Side chains at an antibody interface with bumblebee phospholipase A2

The target was phospholipase A2 from Bombus pensylvanicus: IIYPGTLWCGNGNIANGTNELGLWKETDACCRTHDMCPDIIEAHGSKHGLTNPADYTRLNCECDEEFRHCLHNSGDAVSAAFVGRTYFTILGTQCFRLDYPIVKCKVKSTILRECKEYEFDTNAPQKYQWFDVLSY

The starting binder was an antibody Fv: VH: QVQLVQSGAEVKKPGASVKVSCKASGYFDPKDEINWMRQAPGQGLEWMGWIIVDFGITKYADKFQGRVTFTLDTSISTAYMELSRLRSDDTAVYYCARADPVTGGFDYWGQGTLVTVSS VL: DVVMTQSPLSLPVTLGQPASISCRSSQSLVVFKFLQLLHWYLQKPGQSPQLLIYKVSNRFSGVPDRFSGSGSGTDFTLKISRVEAEDVGVYYCMQAAHLDPTFGQGTKLEIK

Co-folded model of the target and the binder:
Amino acid sequence: IIYPGTLWCGNGNIANGTNELGLWKETDACCRTHDMCPDIIEAHGSKHGLTNPADYTRLNCECDEEFRHCLHNSGDAVSAAFVGRTYFTILGTQCFRLDYPIVKCKVKSTILRECKEYEFDTNAPQKYQWFDVLSY
Amino acid sequence: QVQLVQSGAEVKKPGASVKVSCKASGYFDPKDEINWMRQAPGQGLEWMGWIIVDFGITKYADKFQGRVTFTLDTSISTAYMELSRLRSDDTAVYYCARADPVTGGFDYWGQGTLVTVSS
Amino acid sequence: DVVMTQSPLSLPVTLGQPASISCRSSQSLVVFKFLQLLHWYLQKPGQSPQLLIYKVSNRFSGVPDRFSGSGSGTDFTLKISRVEAEDVGVYYCMQAAHLDPTFGQGTKLEIK
């Protein structure tokens, strides 16, 4: 399925862009940029010393954070909210990045239990590791 | 556990408006999504639209666009659905429901509000 | 809109026997290469709908294990392994994969 009014959001079909009249173009551009993320780990694949246990592709955190910010700034607020809630809140993926080693999660959300704020060991070398994405 | 309590049954004449309330037992989470459905007598469920508590972002089903308005009063944890220019085929039980962020489904439903439109 | 088609619309079942309800969508419900937001609700007589199965096959809290869901893409099935008197009511499938959720027509289950 591709969300109506987009060419890049969801899974599959190309929507009729001219009849969506730009309402969806900002959200669709967010999805296009996200789909072009250069640093991914496919389902059950391995990269950077990590193995993706999920049945779907996980991305470098920079790509997911850019996606989140892009959707929040979209003038297509309805479609952006729907896409964002489906990806970040309902799917609830993880992303990876190079950072100082995680010591612990300092702050967790109350409902979805994703980590909002991490404590790092800034005296150790950086490494690739998994991070929770924030709910939309 | 969230409970959703709706306002009582209403009888209206064609051309009037109705406003149904849906009160949550606690505070709305800013990211909560409230959905409205209706069910005509002996018929199936029909989705009317949703509102996200944060920013009051709304989506209405095309069939109701221009006749329905969703609003929120977060100070009393209450969502409202107003349907205008009522006609006899708007006679139905109207439901509010919360979309659950974990399941993606409607896990808590109000008890329903019967709106009868008759001349 | 995504059209959801249920079959059968009326389902008389002998107590203790299995029941099966089909739900077909006019479009694939797969999003993000994995997620399928297809849910099942039961509306018992005189009551509000209640969530039974979410995301195709996950039983909601408190739902007996005689209920199971399956399917993928456009074709989905709800099964009751052994119908009990409390299972009487109207069953609805619903998709939430598109911006506008849509319900099937409903399947009325009755004890014959």

The site centered on a largely hydrophobic target helix carrying V78, F82, T86, Y87 and I90, with charged R85 among them. Around it lay the target's two termini and loops bearing Y56 and L112. Binder residues are marked VH or VL, and unmarked ones belong to the target; numbering is sequential along each chain. All structures and outcomes here were computed, not measured.

Each candidate made two replacements in the incumbent, the best design so far. They were carried forward only if that candidate became the incumbent.

The first candidate, VL A96->S with VL H98->F in CDR-L3, was predicted to leave binding about the same. Serine grazed F82 as alanine had, and phenylalanine lay against I1 and P4 as histidine had, one flat ring apparently standing in for another.

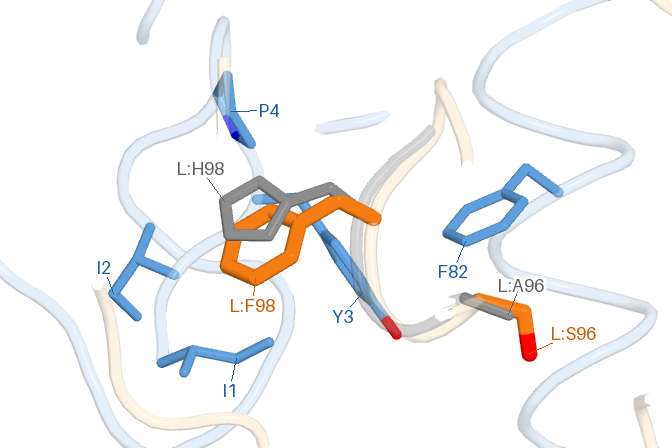
VL H98->F and VL A96->S near target I1, I2, Y3, P4 and F82, with old side chains gray, new ones orange and target residues blue. Here and below, any dashes link polar atoms that lie close in one sampled model; only those that persist from model to model count as bonds in the text.

VH W50->D in CDR-H2 and VL F34->H in CDR-L1 were predicted to be harmless together. The short aspartate lost tryptophan's packing against V78. Histidine stayed against D55 and Y56 and added a hydrogen bond to D55, which may have offset that loss.

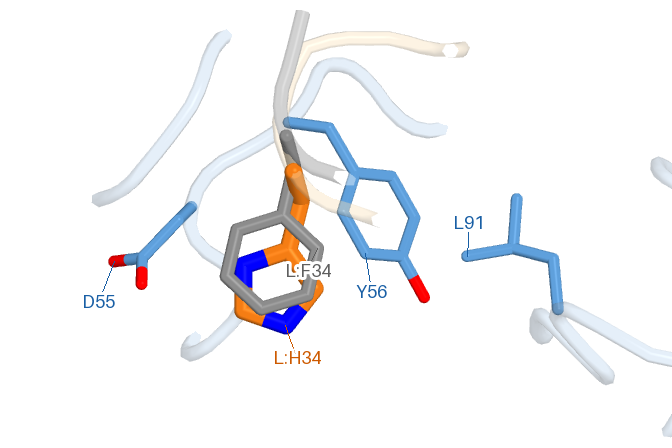
VL F34->H beside target D55, Y56 and L91.

VH E33->S in CDR-H1, paired with VL A97->S in CDR-L3, was predicted to improve binding, and this candidate became the incumbent. Glutamate had formed a salt bridge with R85, which serine only brushed, while VL 97 remained marginal near Y3 and F82. Elsewhere, VH D29 gained packing against I111 and VH F55 against Y136. A smaller residue near R85 may have let the heavy chain settle better, but neither replacement was tested alone.

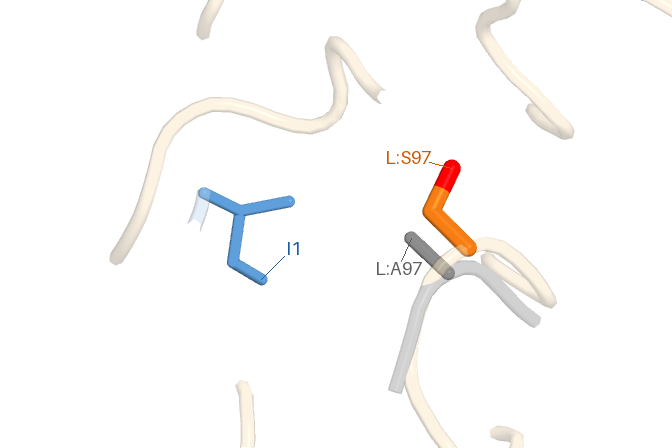
VL A97->S near target I1.

Combining VH P101->K in CDR-H3 with VL H98->M was expected to make little difference. Proline had lightly touched R85, T89, I90 and L112, whereas the longer lysine packed against I111 and L112. Methionine contacted Y3 in place of I1. Contacts came and went elsewhere too, suggesting an even trade.

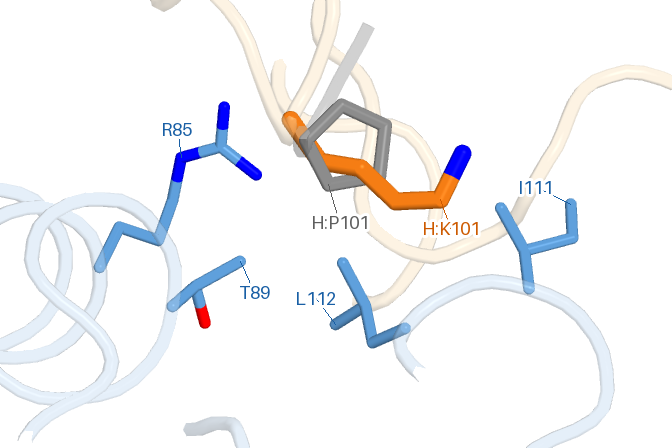
VH P101->K among target R85, T89, I111 and L112.

VH P101->F with VL L35->I in CDR-L1 was predicted to impair binding severely. The contacts did not explain this: phenylalanine packed against T89, I111 and L112, and isoleucine kept leucine's contact with L91. Since lysine had been tolerated at VH 101, losing proline seemed an insufficient reason. The rigid ring, or isoleucine's branching near the backbone, may have strained a loop.

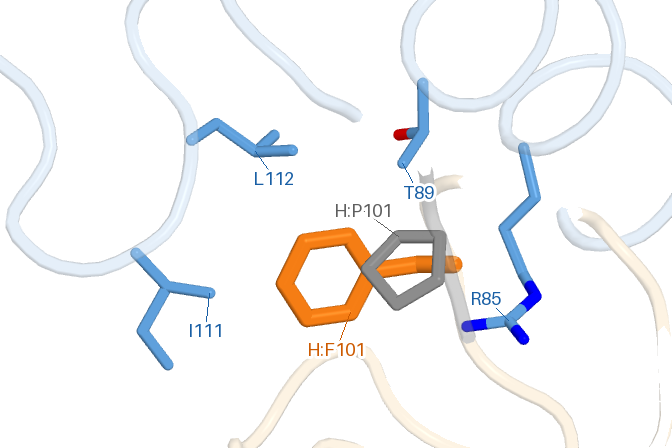
VH P101->F among target R85, T89, I111 and L112.

A candidate carrying VH F55->P in CDR-H2 and VL H98->W was about as likely to bind as the incumbent, by the model. Proline gave up phenylalanine's contacts with H72 and Y136. The broad tryptophan ring covered I1 through P4 where histidine had met only I1, so one edge of the interface may have compensated for the other.

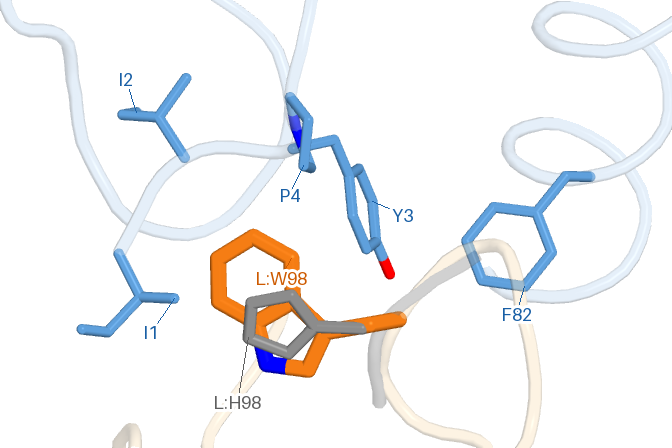
VL H98->W with target I1, I2, Y3, P4 and F82.

VH S33->R and VH W50->M were expected to hurt slightly. Arginine hydrogen-bonded to the backbone of A81 and packed against R85, which serine had only skimmed, but this brought two positive charges together. Methionine lost tryptophan's hold on V78 and F82. Either repulsion or lost packing could have been responsible, though the earlier tolerance of aspartate at VH 50 pointed toward the arginine.

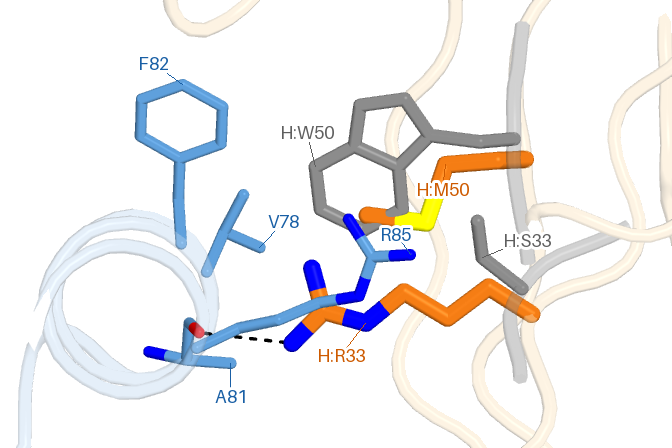
VH S33->R and VH W50->M beside target V78, A81, F82 and R85.

VH W50->A together with VL F32->R in CDR-L1 was predicted to destabilize the complex greatly. The model could not place this binder reliably, so its new contacts were uncertain. Previously, tryptophan had covered V78 and F82, while phenylalanine had rested on T86 and Y87 and shared a backbone hydrogen bond with G10. Other candidates lost the tryptophan at little predicted cost, making the charged residue at VL 32 the likelier culprit, although losing both rings may have mattered.

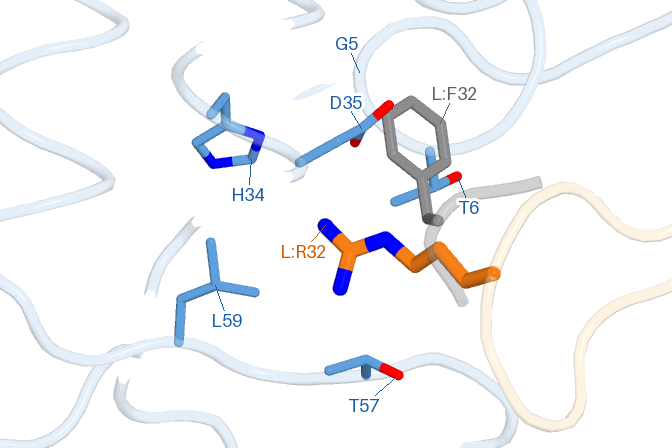
VL F32->R, with the old binder laid onto the new pose, near target G5, T6, H34, D35, T57 and L59.

VH A99->Q in CDR-H3 and VL P101->F in CDR-L3 were predicted to be helpful, and both passed into the incumbent. Proline had made no lasting target contact, whereas phenylalanine reached F82. Glutamine sat loosely by R85 and I90, without alanine's backbone hydrogen bond to R85. Burying one aromatic ring against another was a plausible source of the gain, though the pair was not separated.

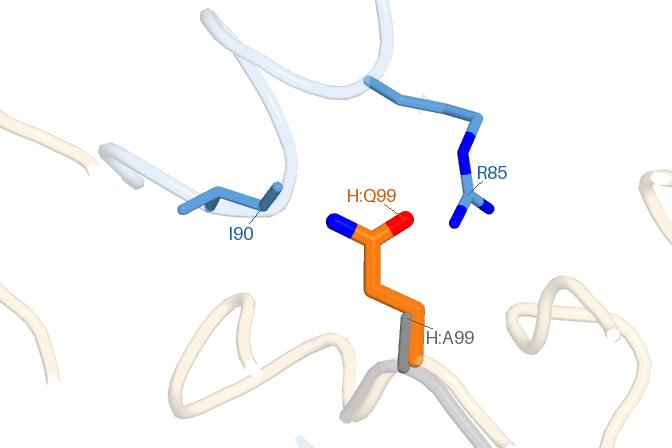
VH A99->Q near target R85 and I90.

With VH D29->S in CDR-H1 and VL F34->G, predicted binding hardly moved. Serine loosened aspartate's contact with I111, and glycine surrendered most of the packing against D55 and Y56. VH P30 and VH K31 picked up I111, perhaps making up the difference.

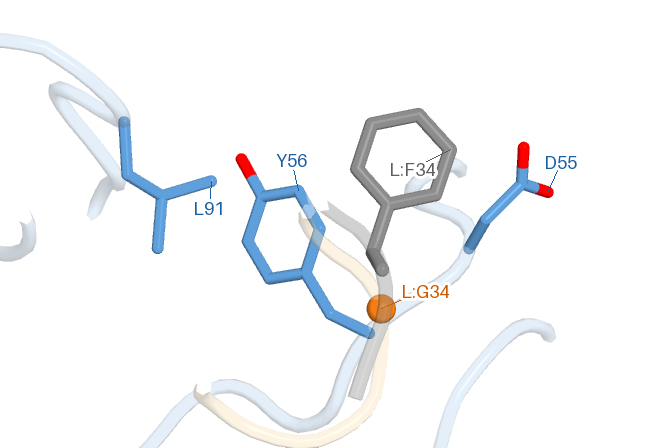
VL F34->G beside target D55, Y56 and L91.

Pairing VH F55->D with VL F34->G was expected to be neutral. Aspartate no longer reached H72 or Y136, and glycine merely grazed D55 and Y56. VH I57 gained contact with A81, and VH V102 with I111 and R113. Both outlying rings therefore seemed dispensable, at least when other contacts could adjust.

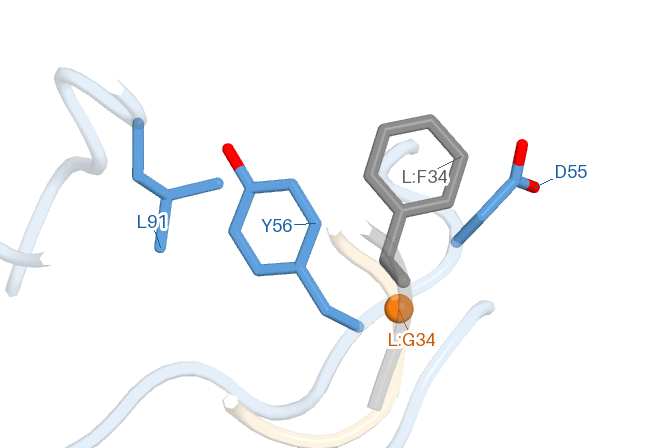
VL F34->G and the nearby target residues D55, Y56 and L91.

VH V102->S in CDR-H3 plus VL F101->R made the design less likely to bind, by the model. At VH 102, a faint contact with I111 gave way to faint ones with I90 and L112. The clearer change was at VL 101, where arginine lost most of the packing against F82. That fitted a preference for an aromatic partner over a charged one, without clearing the serine.

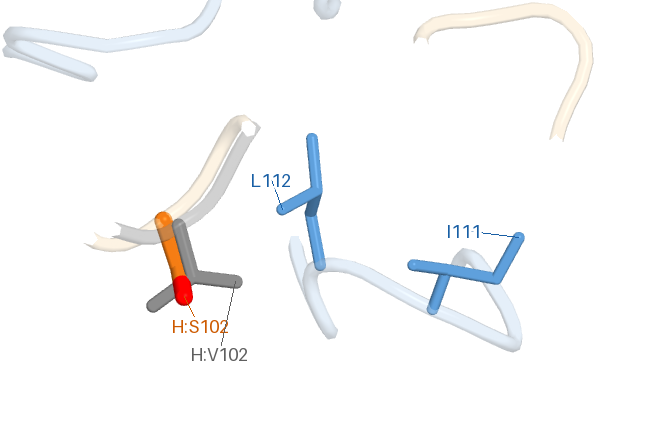
VH V102->S near target I111 and L112.

VH G104->A in CDR-H3, alongside VL F34->G, was predicted neither to help nor to hurt. Alanine's methyl group turned a glancing contact with I90 into packing, while glycine again loosened the hold on D55 and Y56. A small gain and a small loss may have cancelled.

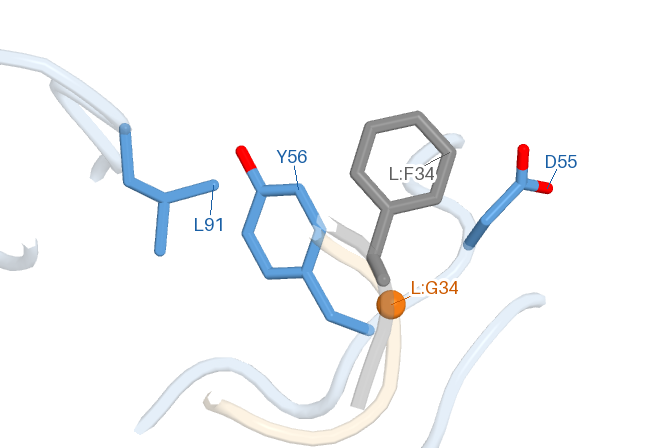
VL F34->G shown with target D55, Y56 and L91.

VH F55->N and VL V31->I, the latter in CDR-L1, left the predicted stability of the complex essentially unchanged. Asparagine lost H72 and Y136, as proline and aspartate had. Valine had just reached T86, and the larger isoleucine added only light touches on L7 and W8, probably burying little extra surface.

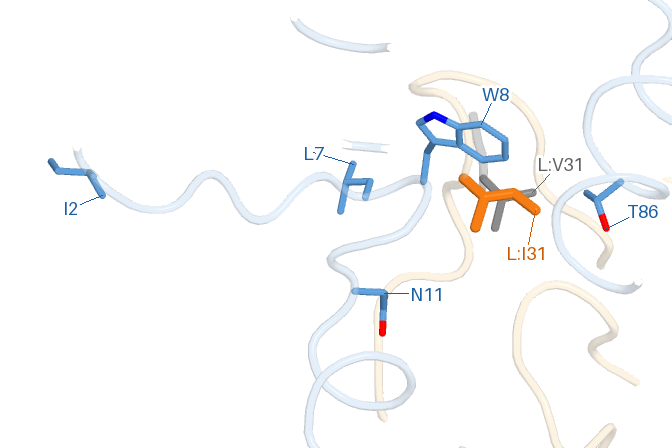
VL V31->I among target I2, L7, W8, N11 and T86.

VH I57->L in CDR-H2 with VH Q99->E was predicted to be harmless. Leucine covered A77 and V78 just as its isomer had. Glutamate turned a loose contact with R85 into a salt bridge, but VH K31 lost its backbone hydrogen bond to that arginine and VH I52 its packing there. The charge pair seemed to displace other interactions without adding to them.

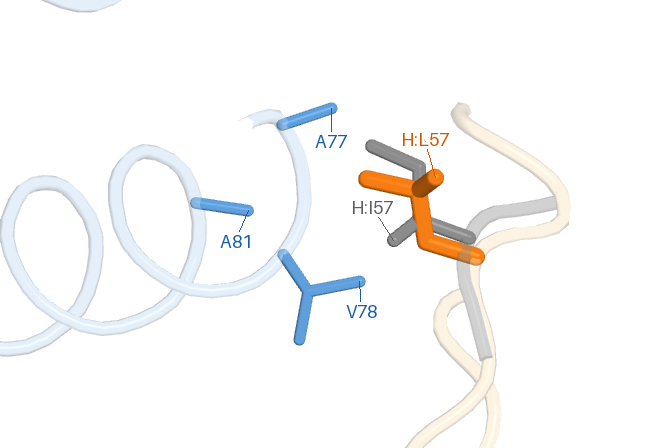
VH I57->L beside target A77, V78 and A81.

VH D29->S combined with VH G104->A was predicted to stabilize the complex, making this candidate the incumbent. Alanine packed against I90, which glycine had scarcely met. Serine eased away from I111 as VH P30 and VH K31 closed on it, and VH K31 also packed against S135. Each replacement had looked neutral beside VL F34->G, so either both were needed or losing that ring had masked a benefit.

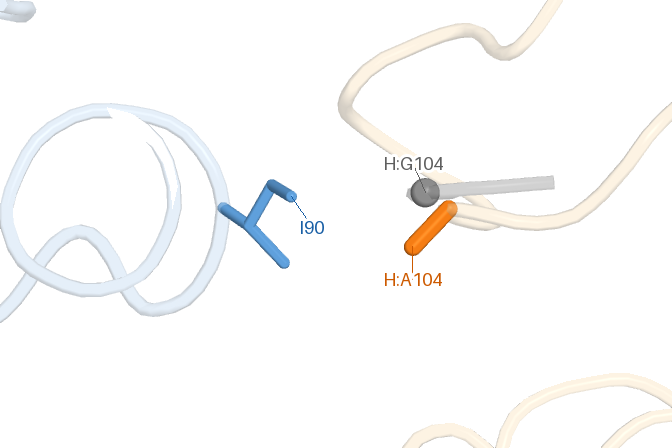
VH G104->A beside target I90.

That candidate was the best overall, with much better predicted binding than the start. It carried VH D29->S, VH E33->S, VH A99->Q, VH G104->A, VL A97->S and VL P101->F.

Its sequence was: VH: QVQLVQSGAEVKKPGASVKVSCKASGYFSPKDSINWMRQAPGQGLEWMGWIIVDFGITKYADKFQGRVTFTLDTSISTAYMELSRLRSDDTAVYYCARQDPVTAGFDYWGQGTLVTVSS VL: DVVMTQSPLSLPVTLGQPASISCRSSQSLVVFKFLQLLHWYLQKPGQSPQLLIYKVSNRFSGVPDRFSGSGSGTDFTLKISRVEAEDVGVYYCMQASHLDFTFGQGTKLEIK

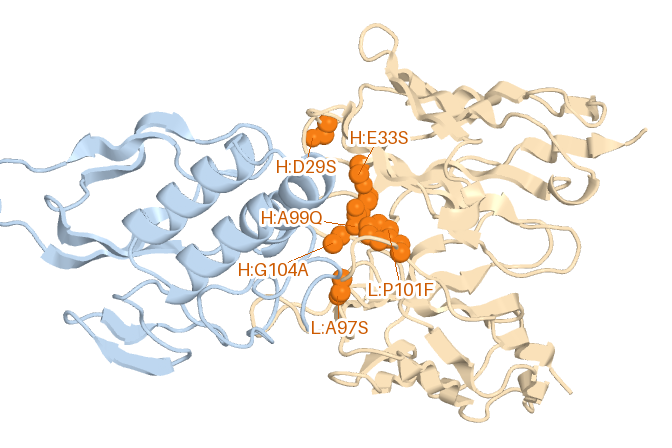
The final complex, with the target pale blue, the binder pale orange and side chains that differ from the start as orange spheres.

For this target, the predictions favored nonpolar cover along the central helix: aromatic rings at VL 32 against T86 and Y87 and at VL 101 against F82, and a small alanine at VH 104 against I90. VH W50, VH I57, VL L37 and VL L99 completed that cover, though the tryptophan could be replaced in one pairing. Near R85, the favored design used neutral polar residues, serine at VH 33 and a hydrogen-bonding glutamine at VH 99, and a salt bridge brought no evident advantage. Serine at VH 29 went with closer packing of its neighbors on I111. The edge positions VH 55, VL 34 and VL 98 accepted varied side chains.

Because replacements came in pairs, the warnings remained inferences. The predictions argued against arginine at VL 32 or VL 101, more mildly against a positive charge facing R85, and strongly against combining phenylalanine at VH 101 with isoleucine at VL 35.